# Mutations in a minibinder against the flagellar assembly factor FliW

Target, FliW from Desulfosporosinus: MSIESRIFHFPQGLPGFETHHDFRFIPEEEAPLAHLISVQEDKVGFILMRPEVYFPEYLKDMDVDEESIKVLNVNENIPVDVWVILTLNRQEMAKTTANLRAPILFNTAAGIGVQVIFNDDQYLSRQLVFAENAQPQKEGAVG

Starting minibinder, 63 residues: QNKNRKLSVKEFEKELDKMGYGKAGFLYAETQRKTKLWNESLEKTKGKSYKELQKEFQKILSQ

Co-folded model of the target and the binder:
Amino acid sequence: MSIESRIFHFPQGLPGFETHHDFRFIPEEEAPLAHLISVQEDKVGFILMRPEVYFPEYLKDMDVDEESIKVLNVNENIPVDVWVILTLNRQEMAKTTANLRAPILFNTAAGIGVQVIFNDDQYLSRQLVFAENAQPQKEGAVG
Amino acid sequence: QNKNRKLSVKEFEKELDKMGYGKAGFLYAETQRKTKLWNESLEKTKGKSYKELQKEFQKILSQ
């Protein structure tokens, strides 16, 4: 098990799982990855990634709609944690994509989560995470 | 510590195996299928609200 886990309430559920309202968030200790698993049915789960590790400019001008702000129950003084859902490719893991158009936002103070939709053309729902296979792991900072 | 560092593809695969994805093979398979469909639907739409997109997605899932 990861070093810590926590249950978040999703008032709206998630797409395709709208009746699932409680999810266990299980971050990995040594990777920018996490599980998000339905408390109701543990076969329903998502693999999440911290987007800023691969996309440092991603959250710079995030524009969250008013309805999502109300559901998330946040204001300017409450920090929001942001993760994105990965789509894995078992045949070729280098083709893994991240949904940058629809991140999951967590209000860690209140224990609430919500998926939001960005309507900015620059954010892809199937953004490739890996540019290419690299030699032993060096951080590639590309601003 | 390492959670703030990019992973190579091999390191990524190793972490997924630690998370149980490789051993089970089918871990979250239905979620992955629906996620792919959701992402495809999003790519085809602009300017729609979450509620509008959700309704369209439910139609796709019922087919």

Binder helix 1 lies on a largely hydrophobic target patch that includes L33, L86, M93 and F130. Helix 2 runs from target F17 toward the polar residues T87, N99, S125 and R126, and helix 3 meets target P15, E18 and I117. All structures and binding effects are computed, and none has been tested experimentally. Each variant is compared with the baseline, the best design so far.

## 1. Positions 22 and 36

Mutating G to W at position 22 and K to Y at position 36 is predicted to weaken binding. Loop position 22 makes no steady contact either way, while Y36 in helix 2 loses the lysine's packing against target T87. Binder E43 also loses its salt bridge to target R126, which may contribute.

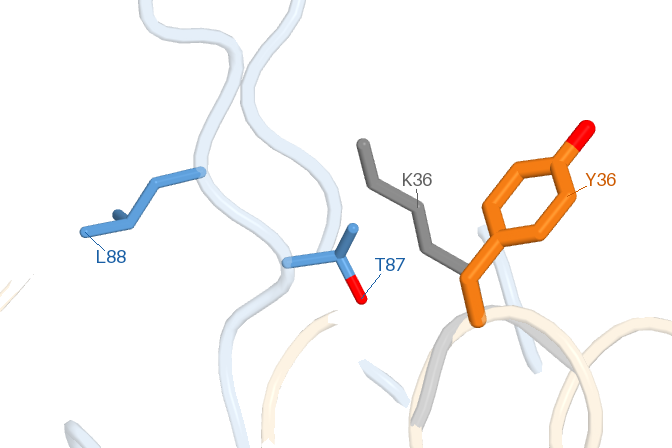
K to Y at position 36 near target T87 and L88, with the old side chain gray, the new one orange and target residues blue. In every panel, a dashed line is a polar contact in that particular model; a bond that most other predictions lack is treated as absent in the text.

## 2. Positions 16 and 57

With L to K at position 16 and F to L at position 57, the binder is predicted to bind far more weakly. Binder L16 normally touches target L88 and M93, and binder F57 rests on target P15. The variant cannot be placed reliably, perhaps because a charge enters one hydrophobic contact while the other loses its ring.

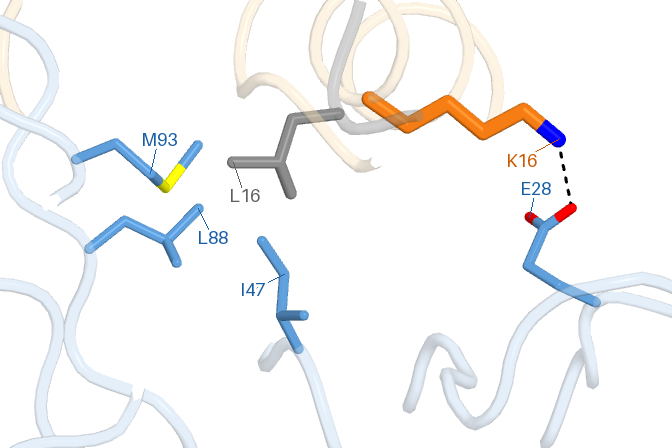
L to K at position 16, with target I47, L88 and M93.

## 3. Positions 21 and 28

Changing Y to R at position 21 and Y to M at position 28 leaves predicted binding about the same. These loop mutations remove packing against target L88 and R90 and a hydrogen bond to target H35, respectively, suggesting that neither tyrosine is essential. The baseline stays.

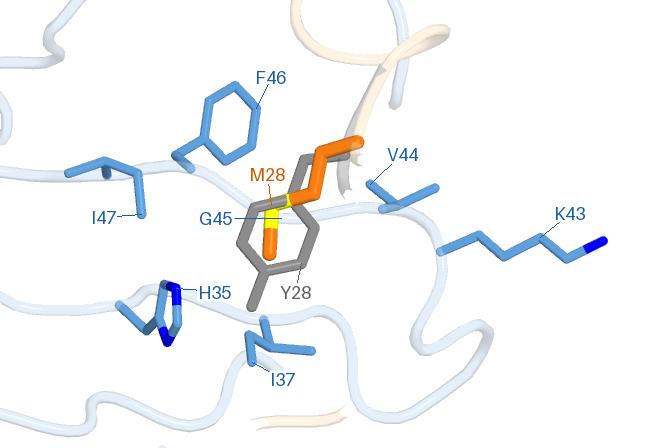
Y to M at position 28, with target H35, I37 and G45.

## 4. Positions 21 and 28 again

Y to F at both positions 21 and 28 also has little effect on predicted binding and is not kept. Without their hydroxyls, the rings find other partners: binder F21 meets target I47, and binder F28 meets target K43, V44 and G45. The loop appears adaptable.

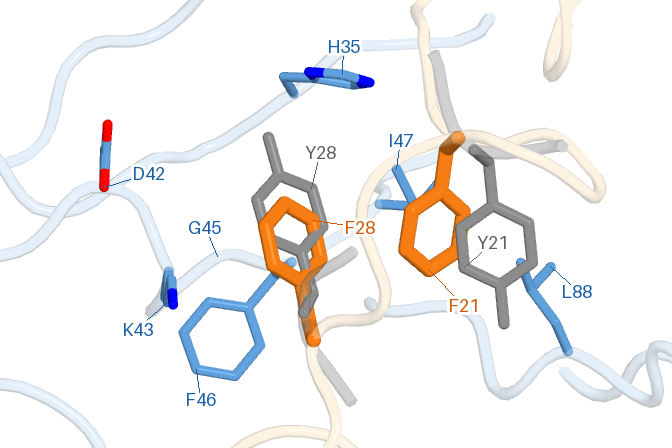
Y to F at positions 21 and 28, with target H35, K43, G45 and I47.

## 5. Positions 21 and 39

The variant with Y to K at position 21 and N to D at position 39 is predicted to bind more tightly and becomes the baseline. Binder K21 has no steady partner. In helix 2, D39 keeps the hydrogen bonds to target T87 and N99 and brings a negative charge beside target R126. Charge complementarity is a plausible cause, although neither mutation is tested alone.

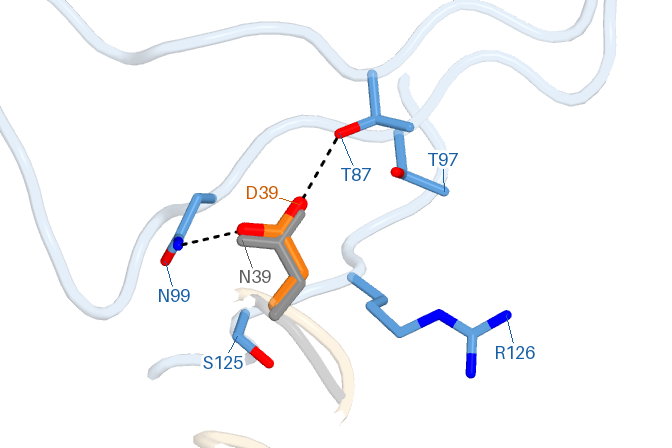
N to D at position 39, with target T87, N99, S125 and R126.

## 6. Positions 26 and 42

Predicted binding weakens with F to L at position 26 and L to M at position 42. The loop loses only a glancing contact with target R90, and binder M42 adds packing against target R101 and A102. These contacts do not readily explain the result, though binder K48 loses its backbone hydrogen bond to target N119.

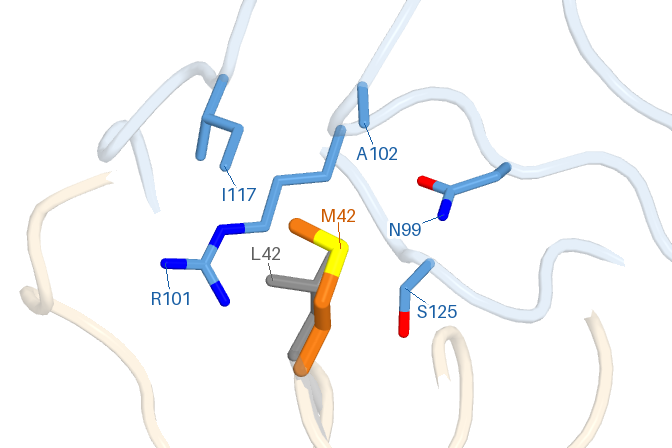
L to M at position 42, with target R101, A102 and I117.

## 7. Positions 5 and 12

Combining R to I at position 5 with F to N at position 12 gives much weaker predicted binding. No reliable complex emerges. Binder R5 only grazes the target, whereas F12 in helix 1 sits among target L33, L86, M93 and F130. A small polar amide probably fills that hydrophobic site poorly.

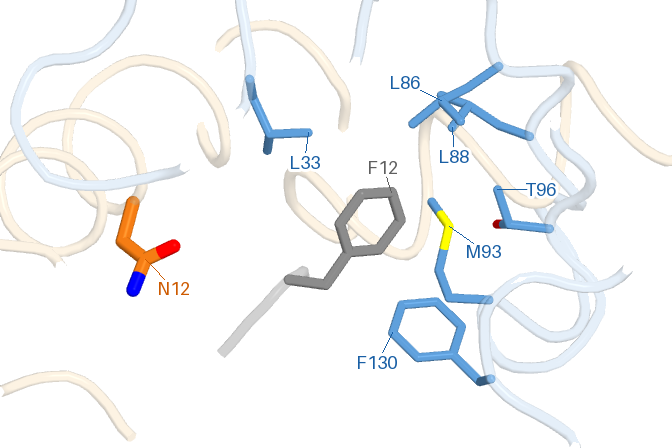
F to N at position 12, overlaid on the baseline pose, with target L33, L86, M93 and F130.

## 8. Positions 19 and 39

A binder carrying M to T at position 19 and D to L at position 39 is predicted to bind more weakly. Binder T19 hydrogen-bonds to target H35 but lacks methionine's reach to target L33, A34 and I47. Leucine at 39 gives up the charge and the hydrogen bonds to target T87 and N99. Either loss could matter.

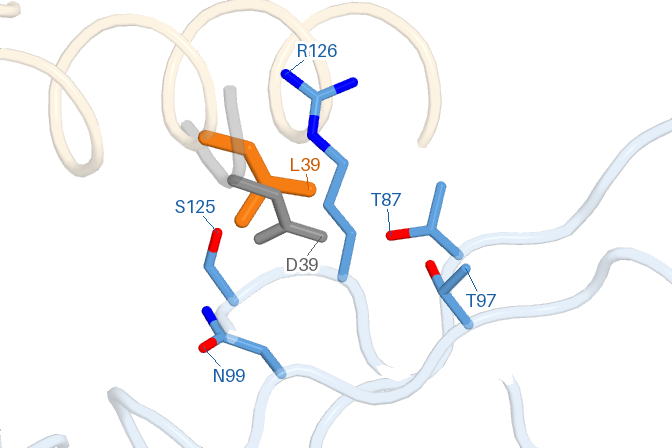
D to L at position 39, with target T87, N99 and R126.

## 9. Positions 4 and 13

After N to D at position 4 and E to H at position 13, predicted binding is essentially unchanged, and the baseline stays. Loop residue 4 still brushes target V53, and residue 13 in helix 1 still touches target M93, so these contacts seem undemanding.

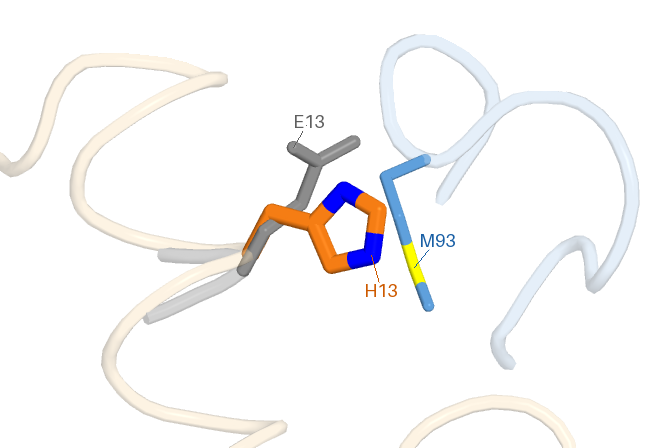
E to H at position 13, with target M93.

## 10. Positions 40 and 50

Mutating E to P at position 40 and Y to F at position 50 sharply weakens predicted binding. In the baseline, binder E40 lies against target R126, and binder Y50 against target P15 and I117. The variant has no dependable binding mode. Proline may disrupt helix 2, but a role for the lost tyrosine hydroxyl cannot be excluded.

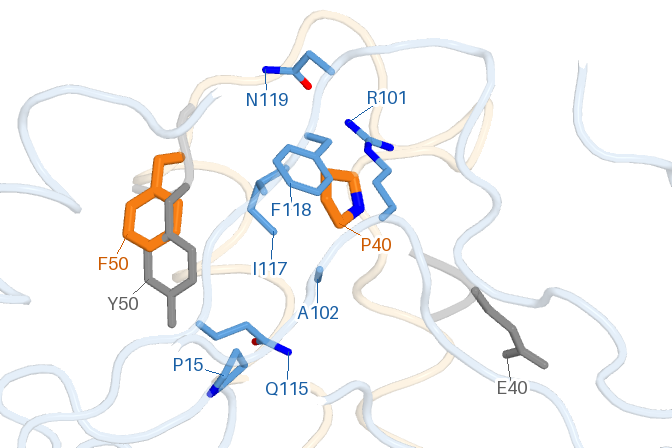
E to P at position 40 and Y to F at position 50, overlaid on the baseline pose, with target P15, Q115 and I117.

## 11. Positions 19 and 32

Weaker binding is predicted for M to N at position 19 with Q to F at position 32. Binder N19 trades broad packing for a hydrogen bond to target E28. In helix 2, F32 touches target L88 and R90 but cannot reproduce glutamine's hydrogen bonds to the target backbone at L86 and L88. Both trades may be unfavorable.

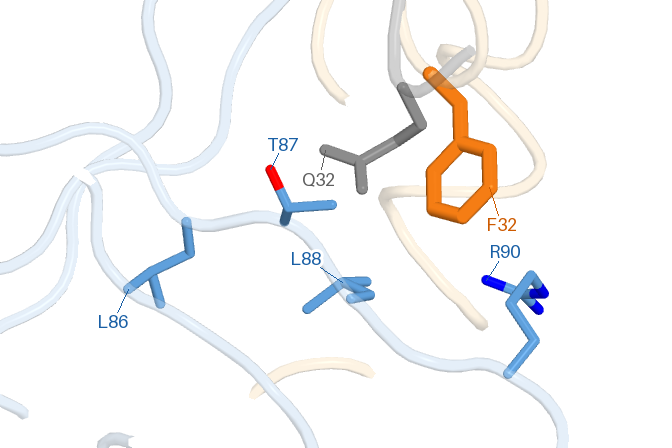
Q to F at position 32, with target L86, L88 and R90.

## 12. Positions 31 and 38

With T to V at position 31 and W to F at position 38, the design is predicted to bind far more weakly. Both helix 2 residues still pack against FliW, but their hydrogen bonds, to the target G45 backbone and target Q115 respectively, disappear. Nonpolar contact alone seems insufficient for this pair.

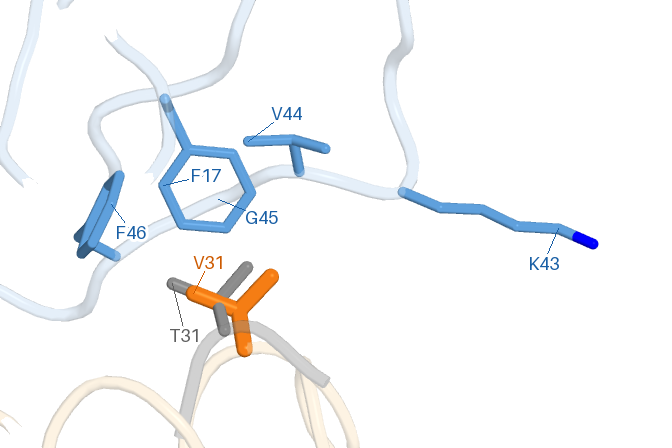
T to V at position 31, with target F17, G45 and F46.

## 13. Positions 2 and 54

N to Y at position 2 together with Q to N at position 54 lowers predicted affinity. Binder Y2 only skims target E30, against which the asparagine packs. In helix 3, the shorter N54 keeps its hydrogen bond to target E18 but loses the packing, so reach may matter.

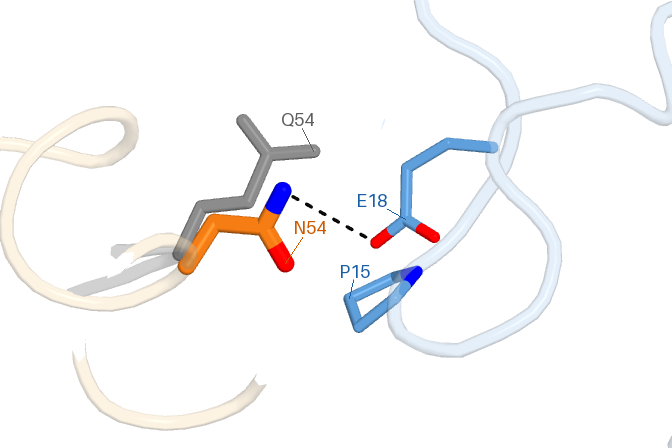
Q to N at position 54, with target P15 and E18.

## 14. Positions 43 and 48

Predicted binding falls steeply with E to F at position 43 and K to V at position 48. Binder F43 touches target R126 but cannot form glutamate's salt bridge, and the backbone hydrogen bond from loop position 48 to target N119 is lost. These polar links may secure the end of helix 2 and the following loop.

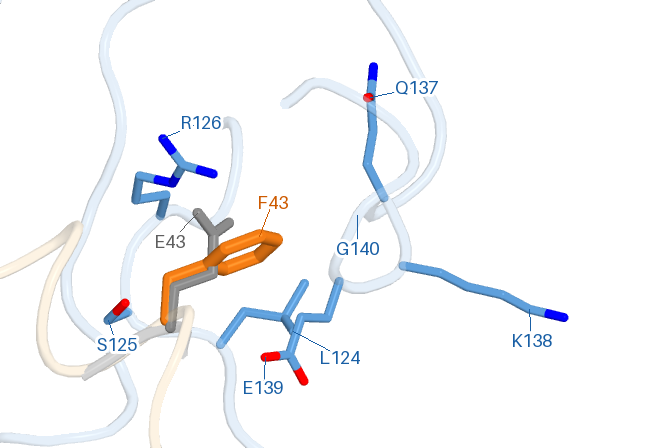
E to F at position 43, with target S125 and R126.

## 15. Positions 9 and 28

Changing V to P at position 9 and Y to N at position 28 is predicted to tighten binding, and both mutations are carried forward. Binder P9 keeps valine's contacts with target M93, A94 and F130. Binder N28 touches target K43 and leaves target H35, which binder K23 and F26 now engage, while binder D17 gains a salt bridge to target R90. Proline may suit the start of helix 1, or the rearranged loop may fit better; the effects are not separated.

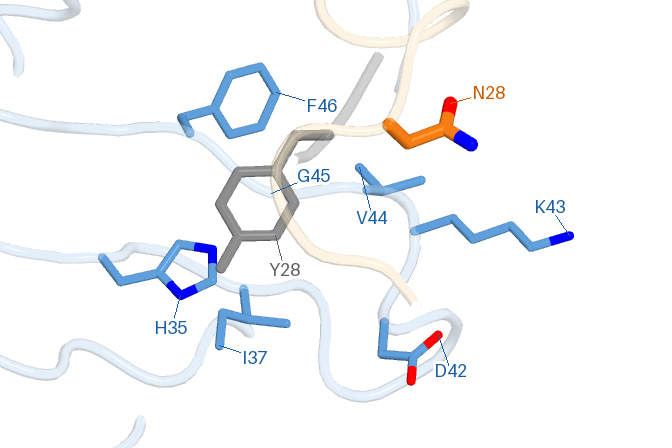
Y to N at position 28, with target H35, K43 and G45.

## 16. Positions 38 and 42

The variant with W to F at position 38 and L to Q at position 42 is predicted to bind much more weakly. Binder F38 again lacks the hydrogen bond to target Q115. Binder Q42 gains one to target N99 but loses contact with target I117. Both F38 variants fare very poorly, which implicates the lost indole without isolating it.

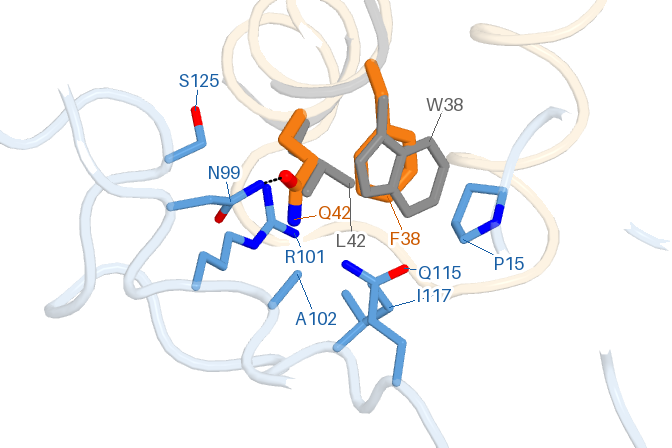
W to F at position 38 and L to Q at position 42, with target P15, N99, Q115 and I117.

## 17. Positions 35 and 42

Pairing T to I at position 35 with L to Q at position 42 weakens predicted binding. In helix 2, I35 adds packing against target F46 and I85, while binder Q42 again exchanges target I117 for a hydrogen bond to target N99. The new contacts apparently do not offset the losses, which include the bond between binder K23 and target H35.

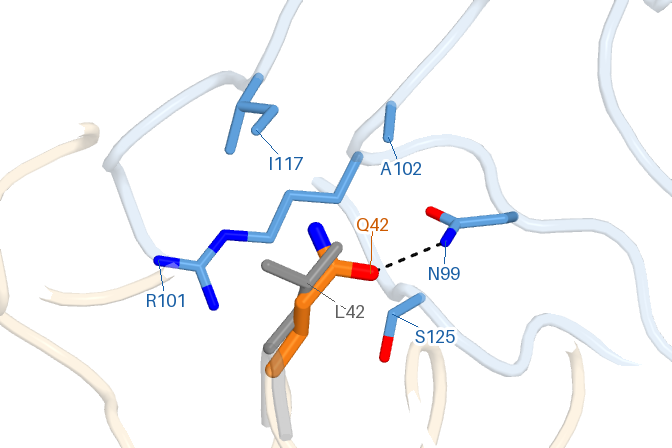
L to Q at position 42, with target N99, R101 and I117.

## The final design and what FliW favors

The best design is variant 15: QNKNRKLSPKEFEKELDKMGKGKAGFLNAETQRKTKLWDESLEKTKGKSYKELQKEFQKILSQ

It differs from the start by P9, K21, N28 and D39 and is predicted to bind far more tightly, with a confidently modeled interface.

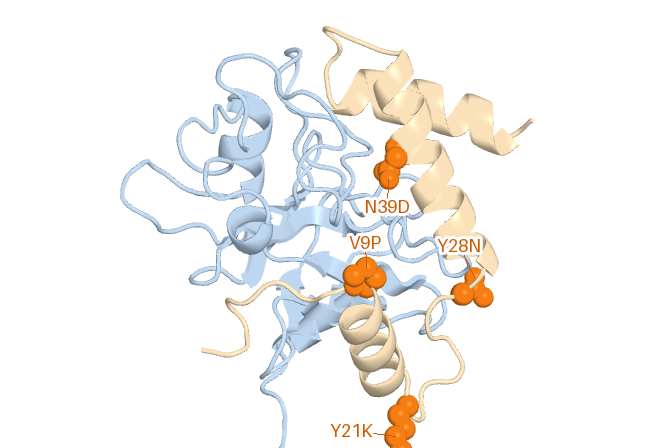
The final complex, with the target pale blue, the binder pale orange and side chains that differ from the start as orange spheres.

Because the mutations come in pairs, preferences at single positions are inferences. On binder helix 1, the predictions favor hydrophobic F12, L16 and M19 against the patch around target L33 and M93. On helix 2, they favor hydrogen-bonding W38 beside target Q115, leucine at 42 against target I117, and acidic D39 and E43 near target R126. On helix 3, they favor keeping aromatic Y50 and F57 against target P15, and Q54 within reach of target E18.

Binder positions 21 and 28 accept varied side chains, and proline is accommodated at the start of helix 1. The predictions disfavor polar or charged replacements for that helix's hydrophobic anchors, proline within helix 2, and nonpolar replacements for the acids at positions 39 and 43.